# Designing a minibinder for a Pristionchus NTR domain-containing protein

The target is an NTR domain-containing protein from Pristionchus, possibly just one domain of it. Its binding site consists mostly of loops that mix charged and hydrophobic side chains.

Target sequence: MKIVVKPPKETFCDADWVSHIRLLTKEVGELVPGSPQGIENIRYEVEHVEVFKKPTDVDALSTEIFGSSLGDLRLEEGKEYLLCGRVKDGKLSCAACGQVKPEEVYLLVAEWNEIPASFIEEMKNFE

Starting minibinder, 73 residues: GKSIEERFREKFKDVPNLKETDEMDLLLLIDYFSKGKMSEEKLKKNFEKVFKRIGLPKALKEFIDFAIEIADQ

Predicted complex (target, then binder):
């Protein structure tokens, strides 16, 4: 496999934000101009159920998260996930290969109901 | 011979709506299963999640059969 899976603590430390989210809406935007692959922007509107990490210079995380069709996580409206990412140009971003999750969750992103309580407790101590 | 990734892509090249991240999910599952790190029951459940998510439930059996074939080799 070409995918390199980092230990969860390393992923958490590299992320700018980490949150338990509920996906409210998923909107696929227009094609990125000049993209030879036809890459589209994806805008997620979320509820932050519990924030585990945020940038130190904000009081709250934005309810908008941005991804692209190149790394489409296939998030489904109405479902809850543990999600993480970076801040790019003042916006929250997420990508397929940088998601914090327990090792026993085999898919690229973890649905919240798949996460053991022991992992949640461990993750709160990663900082 | 051909790698598991090459065999996967050749066999499933015409499956609609199969994005690169879906392929990554499926190939990771196949790898874990072929190495004995995952039961057939868990493989099936995780494949079901992927195919329900992308709306291709009819393709599920072919992918499971492929994974079993790989593990037998």
């Amino acid at each position: 496999m070409k995918i390199v899976v980092k230990p969860p603590k390393e992923t958490f430390c590299d992320a700018d934000w980490v949150s338990h989210i509920r996906l409210l809406t998923k909107e696929v935007g227009e094609l990125v101009p000049g993209s030879p692959q036809g890459i589209e922007n994806i805008r997620y509107e979320v509820e932050h159920v519990e924030v585990f990490k945020k940038p130190t210079d904000v009081d709250a995380l934005s309810t908008e998260i941005f991804g692209s069709s190149l790394g489409d996580l296939r998030l489904e409206e109405g479902k809850e996930y543990l999600l993480c990412g970076r801040v790019k140009d003042g916006k929250l971003s997420c990508a397929a290969c940088g998601q914090v999750k327990p090792e026993e969750v085999y898919l690229l992103v973890a649905e919240w109901n798949e996460i053991p309580a022991s992992f949640i407790e461990e993750m709160k101590n990663f900082e | 011979g051909k790698s598991i990734e090459e065999r996967f892509r050749e066999k499933f090249k015409d499956v609609p709506n199969l994005k690169e991240t879906d392929e990554m999910d499926l190939l990771l599952l196949i790898d874990y299963f072929s190495k004995g790190k995952m039961s057939e029951e868990k493989l099936k459940k995780n494949f079901e999640k992927v195919f329900k998510r992308i709306g291709l439930p009819k393709a599920l059996k072919e992918f499971i059969d492929f994974a079993i074939e790989i593990a037998d080799q």

Binder helices 2 and 3 initially face two target loops, one carrying Asp72 and Arg74, the other Tyr106, Leu107 and Leu108. They also reach the target's N-terminus and Glu114. All structures and outcomes here are computed predictions, untested by experiment.

Each candidate is made from, and compared with, the running best. Residues belong to the binder unless marked as the target's.

## Around target Arg74

Problem 1: How does the starting design respond to R53E and I54T in helix 3?

Solution: The pair is predicted to be very damaging. Arg53 and Ile54 both lay against target Arg74. Glutamate might seem a better partner for that positive charge, but the candidate cannot be placed reliably on the target, so its contacts are unknown.

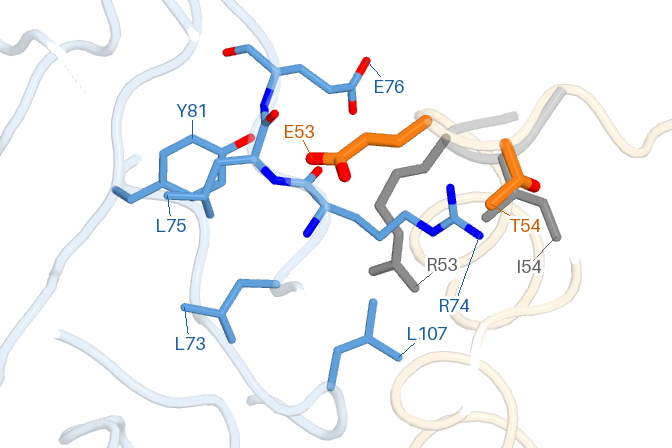
R53E and I54T laid onto the earlier pose near target Arg74 and Glu76, with old side chains gray, new ones orange and target residues blue. In every panel, a dashed line is a polar contact in that particular model; the text follows the consensus of the predictions, so the two can differ.

Problem 2: What if helix 3 keeps its charges, with K49R and R53K?

Solution: This exchange is predicted to be harmful. Lys49 touched target Leu107 and formed a salt bridge with target Glu114, while Arg53 met target Arg74. No dependable pose emerges, suggesting that side-chain shape matters at one or both positions.

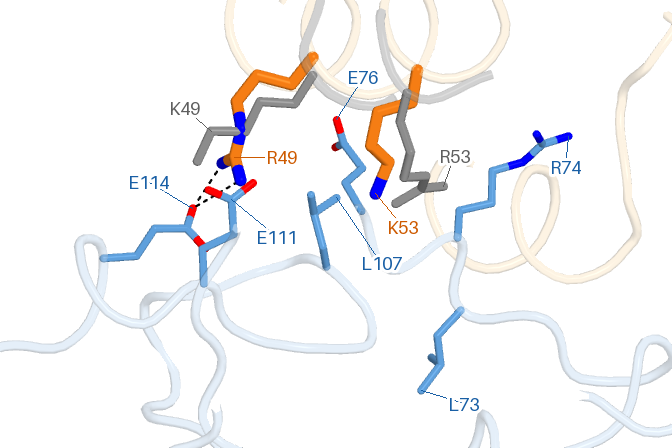
K49R and R53K beside target Arg74, Leu107 and Glu114.

Problem 3: What follows from N17W in a loop, L28W in helix 2 and R53Q?

Solution: Together they are predicted to be severely harmful. Asn17 had a backbone hydrogen bond to target Arg74, also Arg53's partner, and Leu28 rested on target Met1, Ile3 and Leu108. Bulky tryptophans may fit poorly, but the new arrangement is too uncertain to tell.

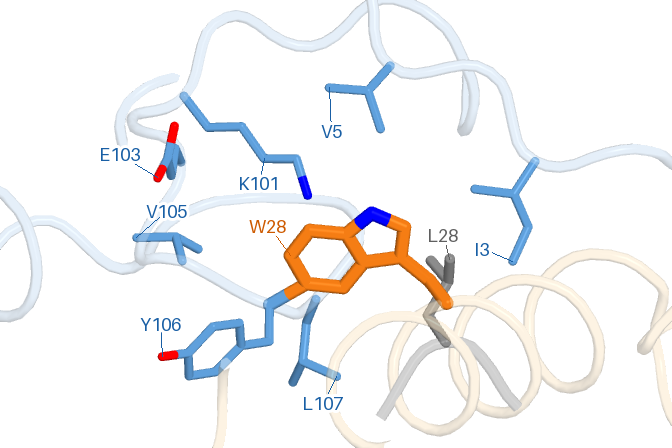
L28W near target Ile3, Tyr106 and Leu107.

## Target Tyr106 and the N-terminus

Problem 4: How do the polar mutations L28N and Y32K in helix 2 fare?

Solution: They are predicted to be highly advantageous, and this candidate becomes the running best. Asn28 trades leucine's hydrophobic contacts for a hydrogen bond to the backbone of target Tyr106. Lys32 leans on that tyrosine as Tyr32 did, and Lys37 gains a backbone hydrogen bond to it. These bonds may anchor the target loop, though neither mutation can be credited alone.

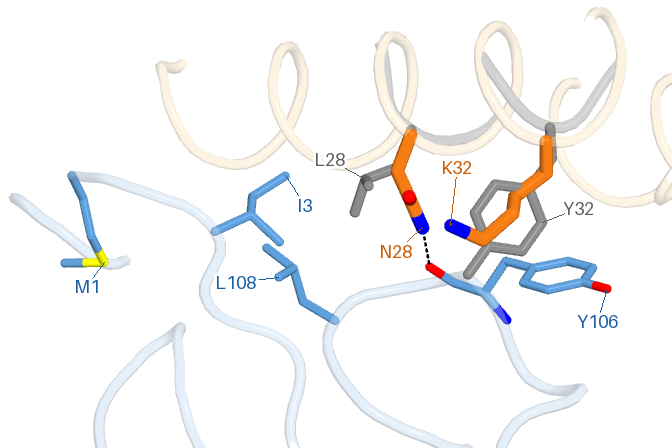
L28N and Y32K with target Met1, Ile3, Tyr106 and Leu108.

Problem 5: What do M24I in helix 2 and F51L in helix 3 do?

Solution: The pair is predicted to be helpful and is carried forward. Ile24 retains methionine's contacts with target Ile3 and Leu108 but leaves target Met1. Position 51 has no lasting target contact either way. Lys49 adds a salt bridge to target Glu111, which may contribute.

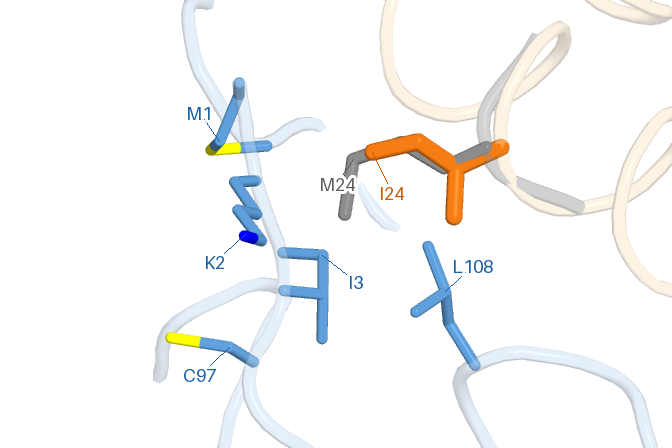
M24I among target Met1, Ile3 and Leu108.

Problem 6: What is the effect of the loop mutations M38I and A59Q?

Solution: They are predicted to be harmless but bring no gain, so the running best stands. Ile38 meets target Tyr106 as methionine did, and position 59 still has no steady target partner.

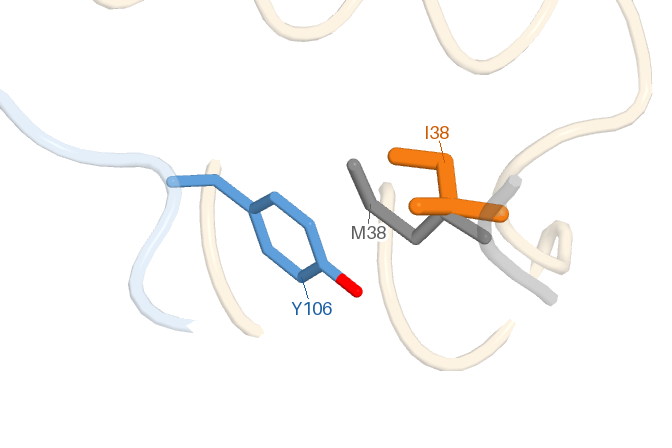
M38I beside target Tyr106.

Problem 7: Suppose M38I comes with E20M and F33L in helix 2?

Solution: The set is predicted to be tolerated, and is not kept. Glu20 touched target Met1 and hydrogen-bonded to its backbone; Met20 instead finds target Leu70, perhaps an even trade. Ile38 stays on target Tyr106, and position 33 remains outside the interface.

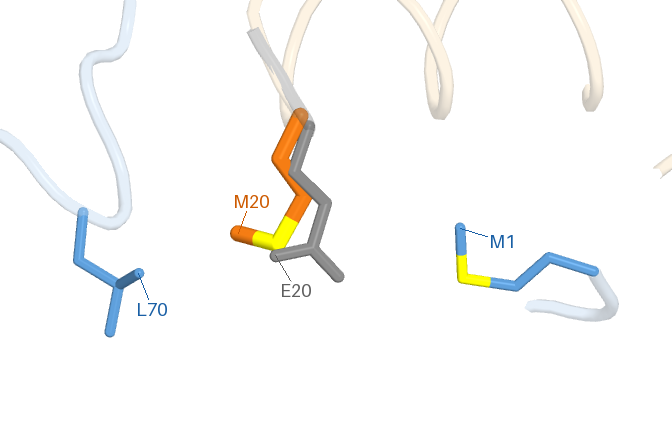
E20M with target Met1 and Leu70.

## The target loops and their margins

Problem 8: How do D31H, E48R and I64V, in helices 2, 3 and 4, affect the design?

Solution: This candidate is predicted to be damaging. None of these positions steadily touches the target, before or after. Glu20 loses its hydrogen bond to target Met1, but that loss was tolerated in candidate 7, so the contacts leave the result unexplained.

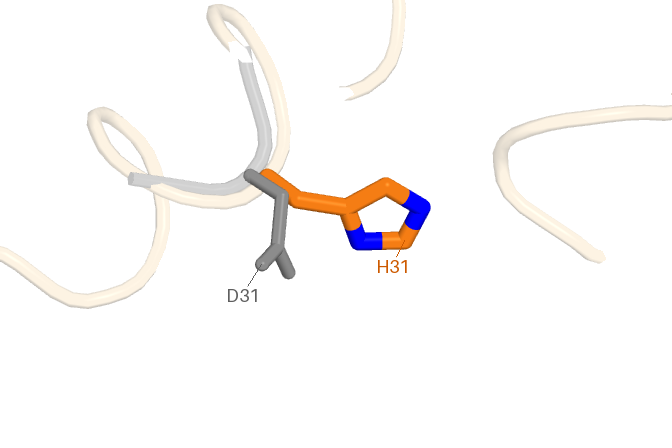
D31H, with no target residue close enough to draw.

Problem 9: What happens with D25K in helix 2, K37H in the following loop and R53Q?

Solution: The combination is predicted to be very harmful. Asp25 sat against target Leu107 and Leu108, hydrogen-bonding to the latter's backbone; Lys37 bonded to target Tyr106, and Arg53 touched target Arg74. Lysine's side chain cannot accept a hydrogen bond as aspartate's can, but without a trustworthy pose the cause stays open.

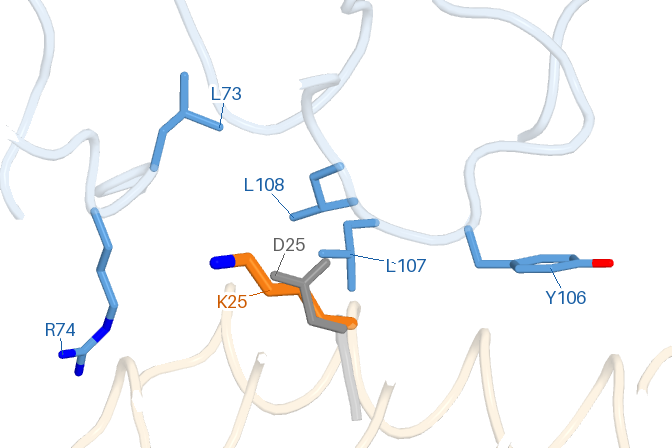
D25K near target Arg74, Leu107 and Leu108.

Problem 10: What comes of K42E and I54Y in helix 3?

Solution: These mutations are predicted to be harmful. Lys42 hydrogen-bonded to the backbone of target Glu104, whereas Glu42 only grazes target Tyr106. Tyr54 replaces isoleucine's packing with a hydrogen bond to target Arg74, but Asn17 loses its own bond there, and Lys19 its salt bridge to target Asp72. The losses may outweigh the new bond.

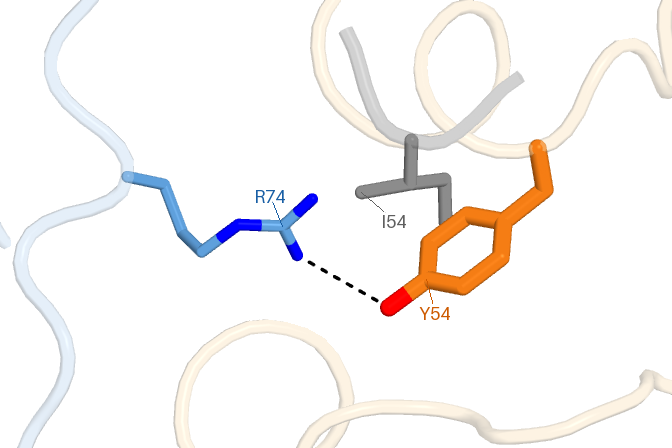
I54Y beside target Arg74.

Problem 11: How does the binder take M38G with R53D?

Solution: The result is predicted to be severely damaging. Gly38, lacking a side chain, almost loses touch with target Tyr106. Asp53 gives up arginine's packing against target Arg74 and sits near the negative target Glu76. Repulsion may contribute here, while lost arginine packing could also explain the earlier candidates mutated at 53.

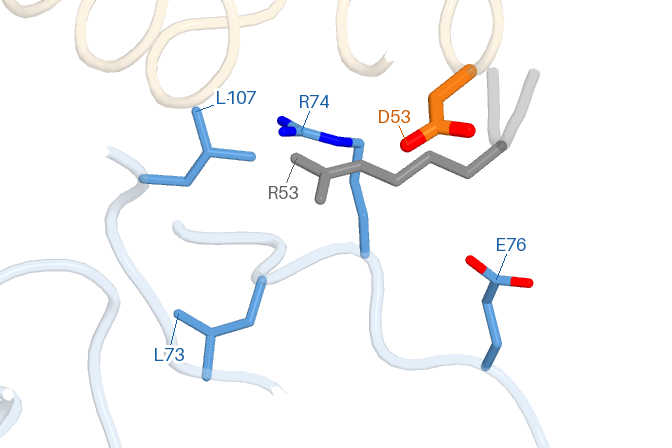
R53D with target Arg74 and Glu76.

## The edge by target Leu70 and Asp72

Problem 12: What if E20M is paired with R7Q in helix 1?

Solution: This is predicted to be harmless, leaving the running best unchanged. Met20 exchanges glutamate's hydrogen bond for hydrophobic contact with target Leu70 while still touching target Met1. Neither residue at 7 engages the target steadily.

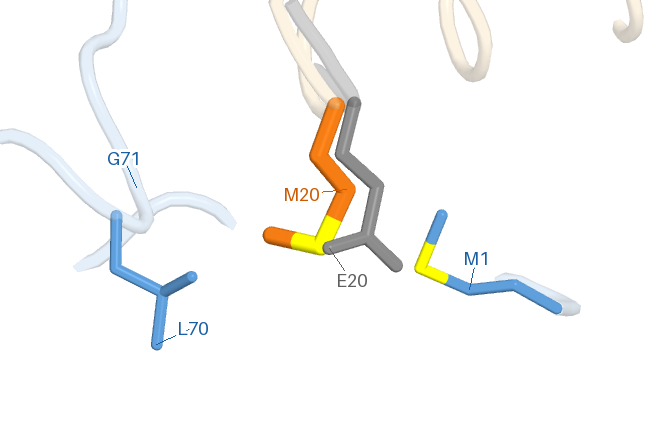
E20M near target Met1, Leu70 and Gly71.

Problem 13: How do the loop mutation K19S and the reversion I24M fare?

Solution: They are predicted to be tolerated, without displacing the running best. The short Ser19 loses lysine's salt bridge to target Asp72 and scarcely reaches target Arg74. Met24 adds contacts with target Met1 and Cys97, possibly compensating.

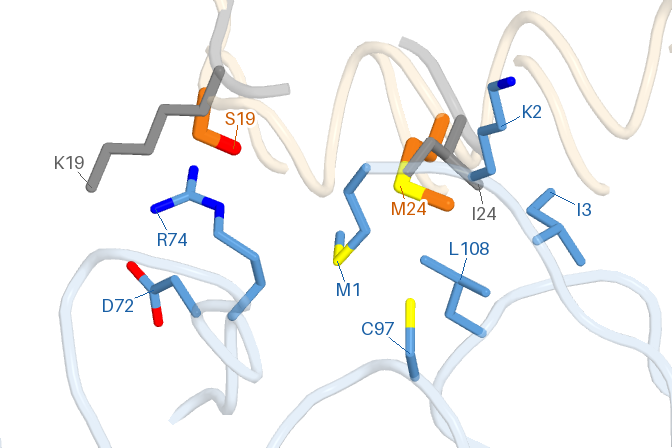
I24M and K19S with target Met1, Asp72, Arg74 and Cys97.

Problem 14: What do the shorter side chains of E20S and K32N bring?

Solution: The change is predicted to be neutral and is not adopted. Ser20 leaves target Met1 and just brushes target Leu70, while Asn32 preserves the contact with target Tyr106. Both positions appear permissive.

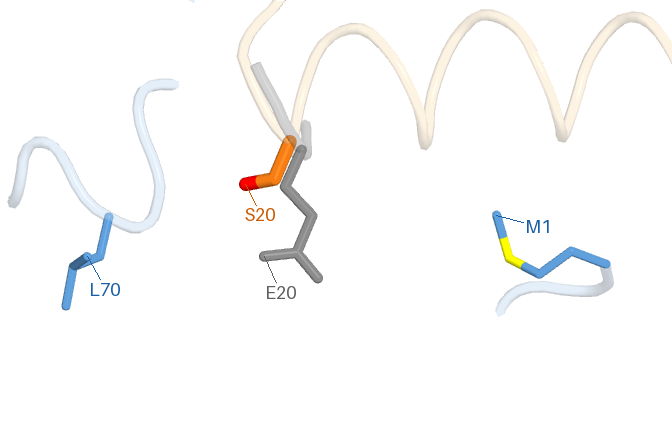
E20S beside target Met1 and Leu70.

Problem 15: What about E20M and M38I by themselves?

Solution: The two are predicted to be harmless, and neither is kept. Met20 lies against target Met1 and Leu70, and Ile38 against target Tyr106. Glu20's hydrogen bond again seems dispensable.

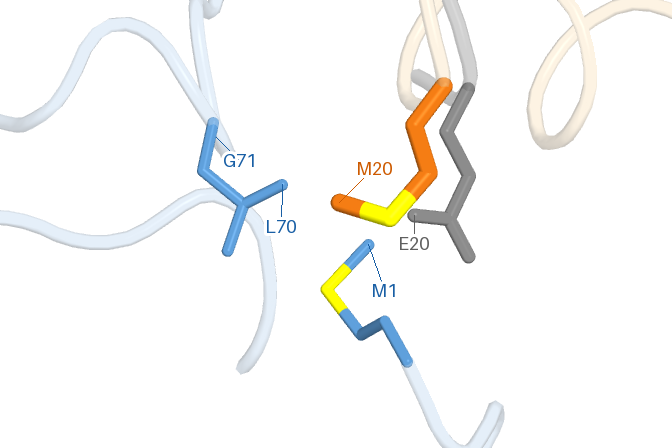
E20M alongside target Met1, Leu70 and Gly71.

Problem 16: What results from T21M in helix 2 with I54F?

Solution: This candidate is predicted to be highly damaging. Thr21 hydrogen-bonded to the backbone of target Asp72. Met21 still touches target Gly71 and Leu108 but, having no hydroxyl, loses that bond. Phe54 drops the contact with target Arg74, and Lys49 its salt bridge to target Glu111. Either mutation could be responsible.

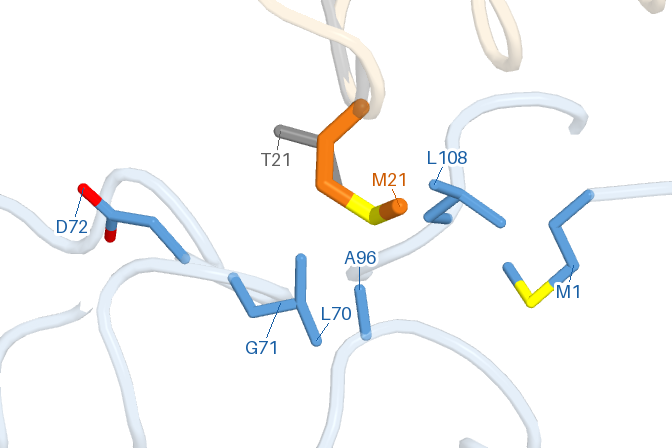
T21M among target Gly71, Asp72, Ala96 and Leu108.

## Behind the interface and toward target Glu111

Problem 17: How does D31H do alongside F63Y and F66W in helix 4?

Solution: The trio is predicted to be advantageous and becomes the running best. The mutated positions have no steady target contacts, old or new. Elsewhere, Thr21 and Asp22 settle against target Arg74 and Leu29 against target Tyr106, while Lys19 loses its salt bridge. The larger aromatics may adjust helix packing, but the contacts offer no direct explanation.

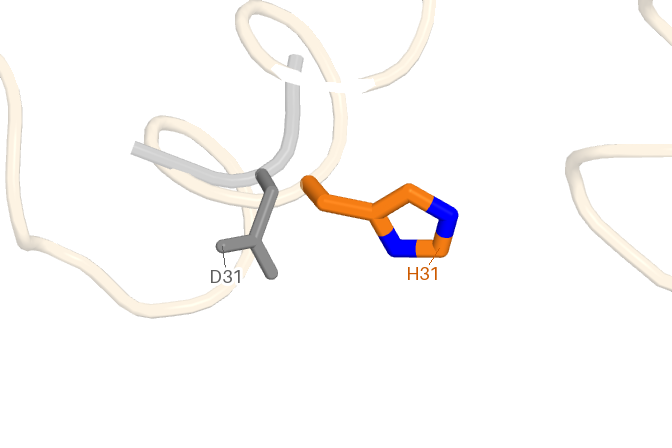
D31H, with no target residue near enough to appear.

Problem 18: What is the effect of D25N with K49H?

Solution: The pair is predicted to be severely harmful. Asn25 keeps aspartate's contacts with target Leu107 and Leu108. Lys49 touched target Leu107 and formed salt bridges with target Glu111 and Glu114; the shorter, mostly neutral His49 only hydrogen-bonds to target Glu111. Lys45 also loses its bridge to target Glu114. Lost charge pairing is a plausible cause, though Asp25's charge may matter too.

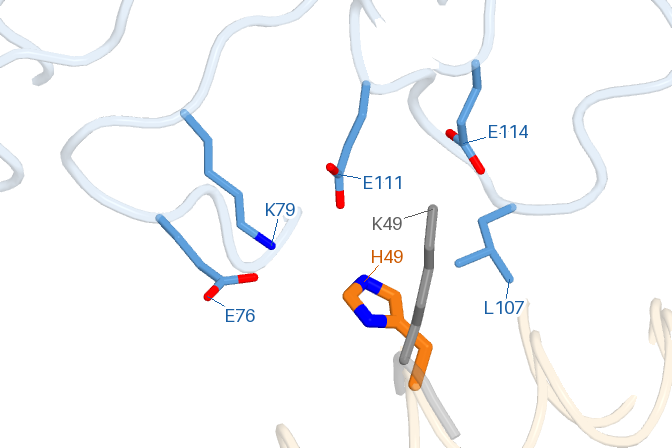
K49H near target Leu107, Glu111 and Glu114.

## The whole interface

The best design overall is candidate 17. It carries M24I, L28N, D31H, Y32K, F51L, F63Y and F66W, together predicted to be highly advantageous over the start.

Final sequence: GKSIEERFREKFKDVPNLKETDEIDLLNLIHKFSKGKMSEEKLKKNFEKVLKRIGLPKALKEYIDWAIEIADQ

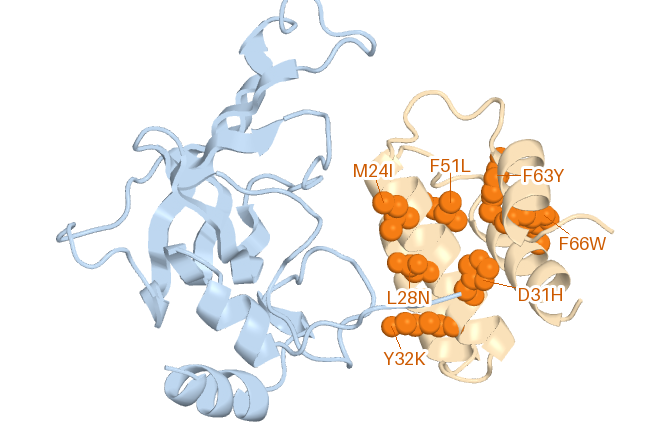
The final complex, with the target pale blue, the binder pale orange and side chains that differ from the start as orange spheres.

At the target's Asp72–Arg74 loop, the predictions favor a small hydrogen-bonding Thr21, an acidic Asp22 to pair with target Arg74, and arginine at 53 despite the like charge. At the target's Tyr106–Leu108 loop, they favor hydrophobic Ile24, Leu29 and Val50, methionine or isoleucine at 38, and Asp25 bonding to the backbone. Polar residues at 28 and 32 are favored as a pair, and the long, positive Lys45 and Lys49 suit the target's Glu111–Glu114 patch. Position 20 accepts varied chemistry.

The predictions argue against replacing Thr21, Asp25, Lys49, Arg53 or Ile54. Every candidate that did so fared worse, although each carried other mutations. The most repeated warning concerns Arg53, where even an acid, seemingly the natural partner for target Arg74, is disfavored.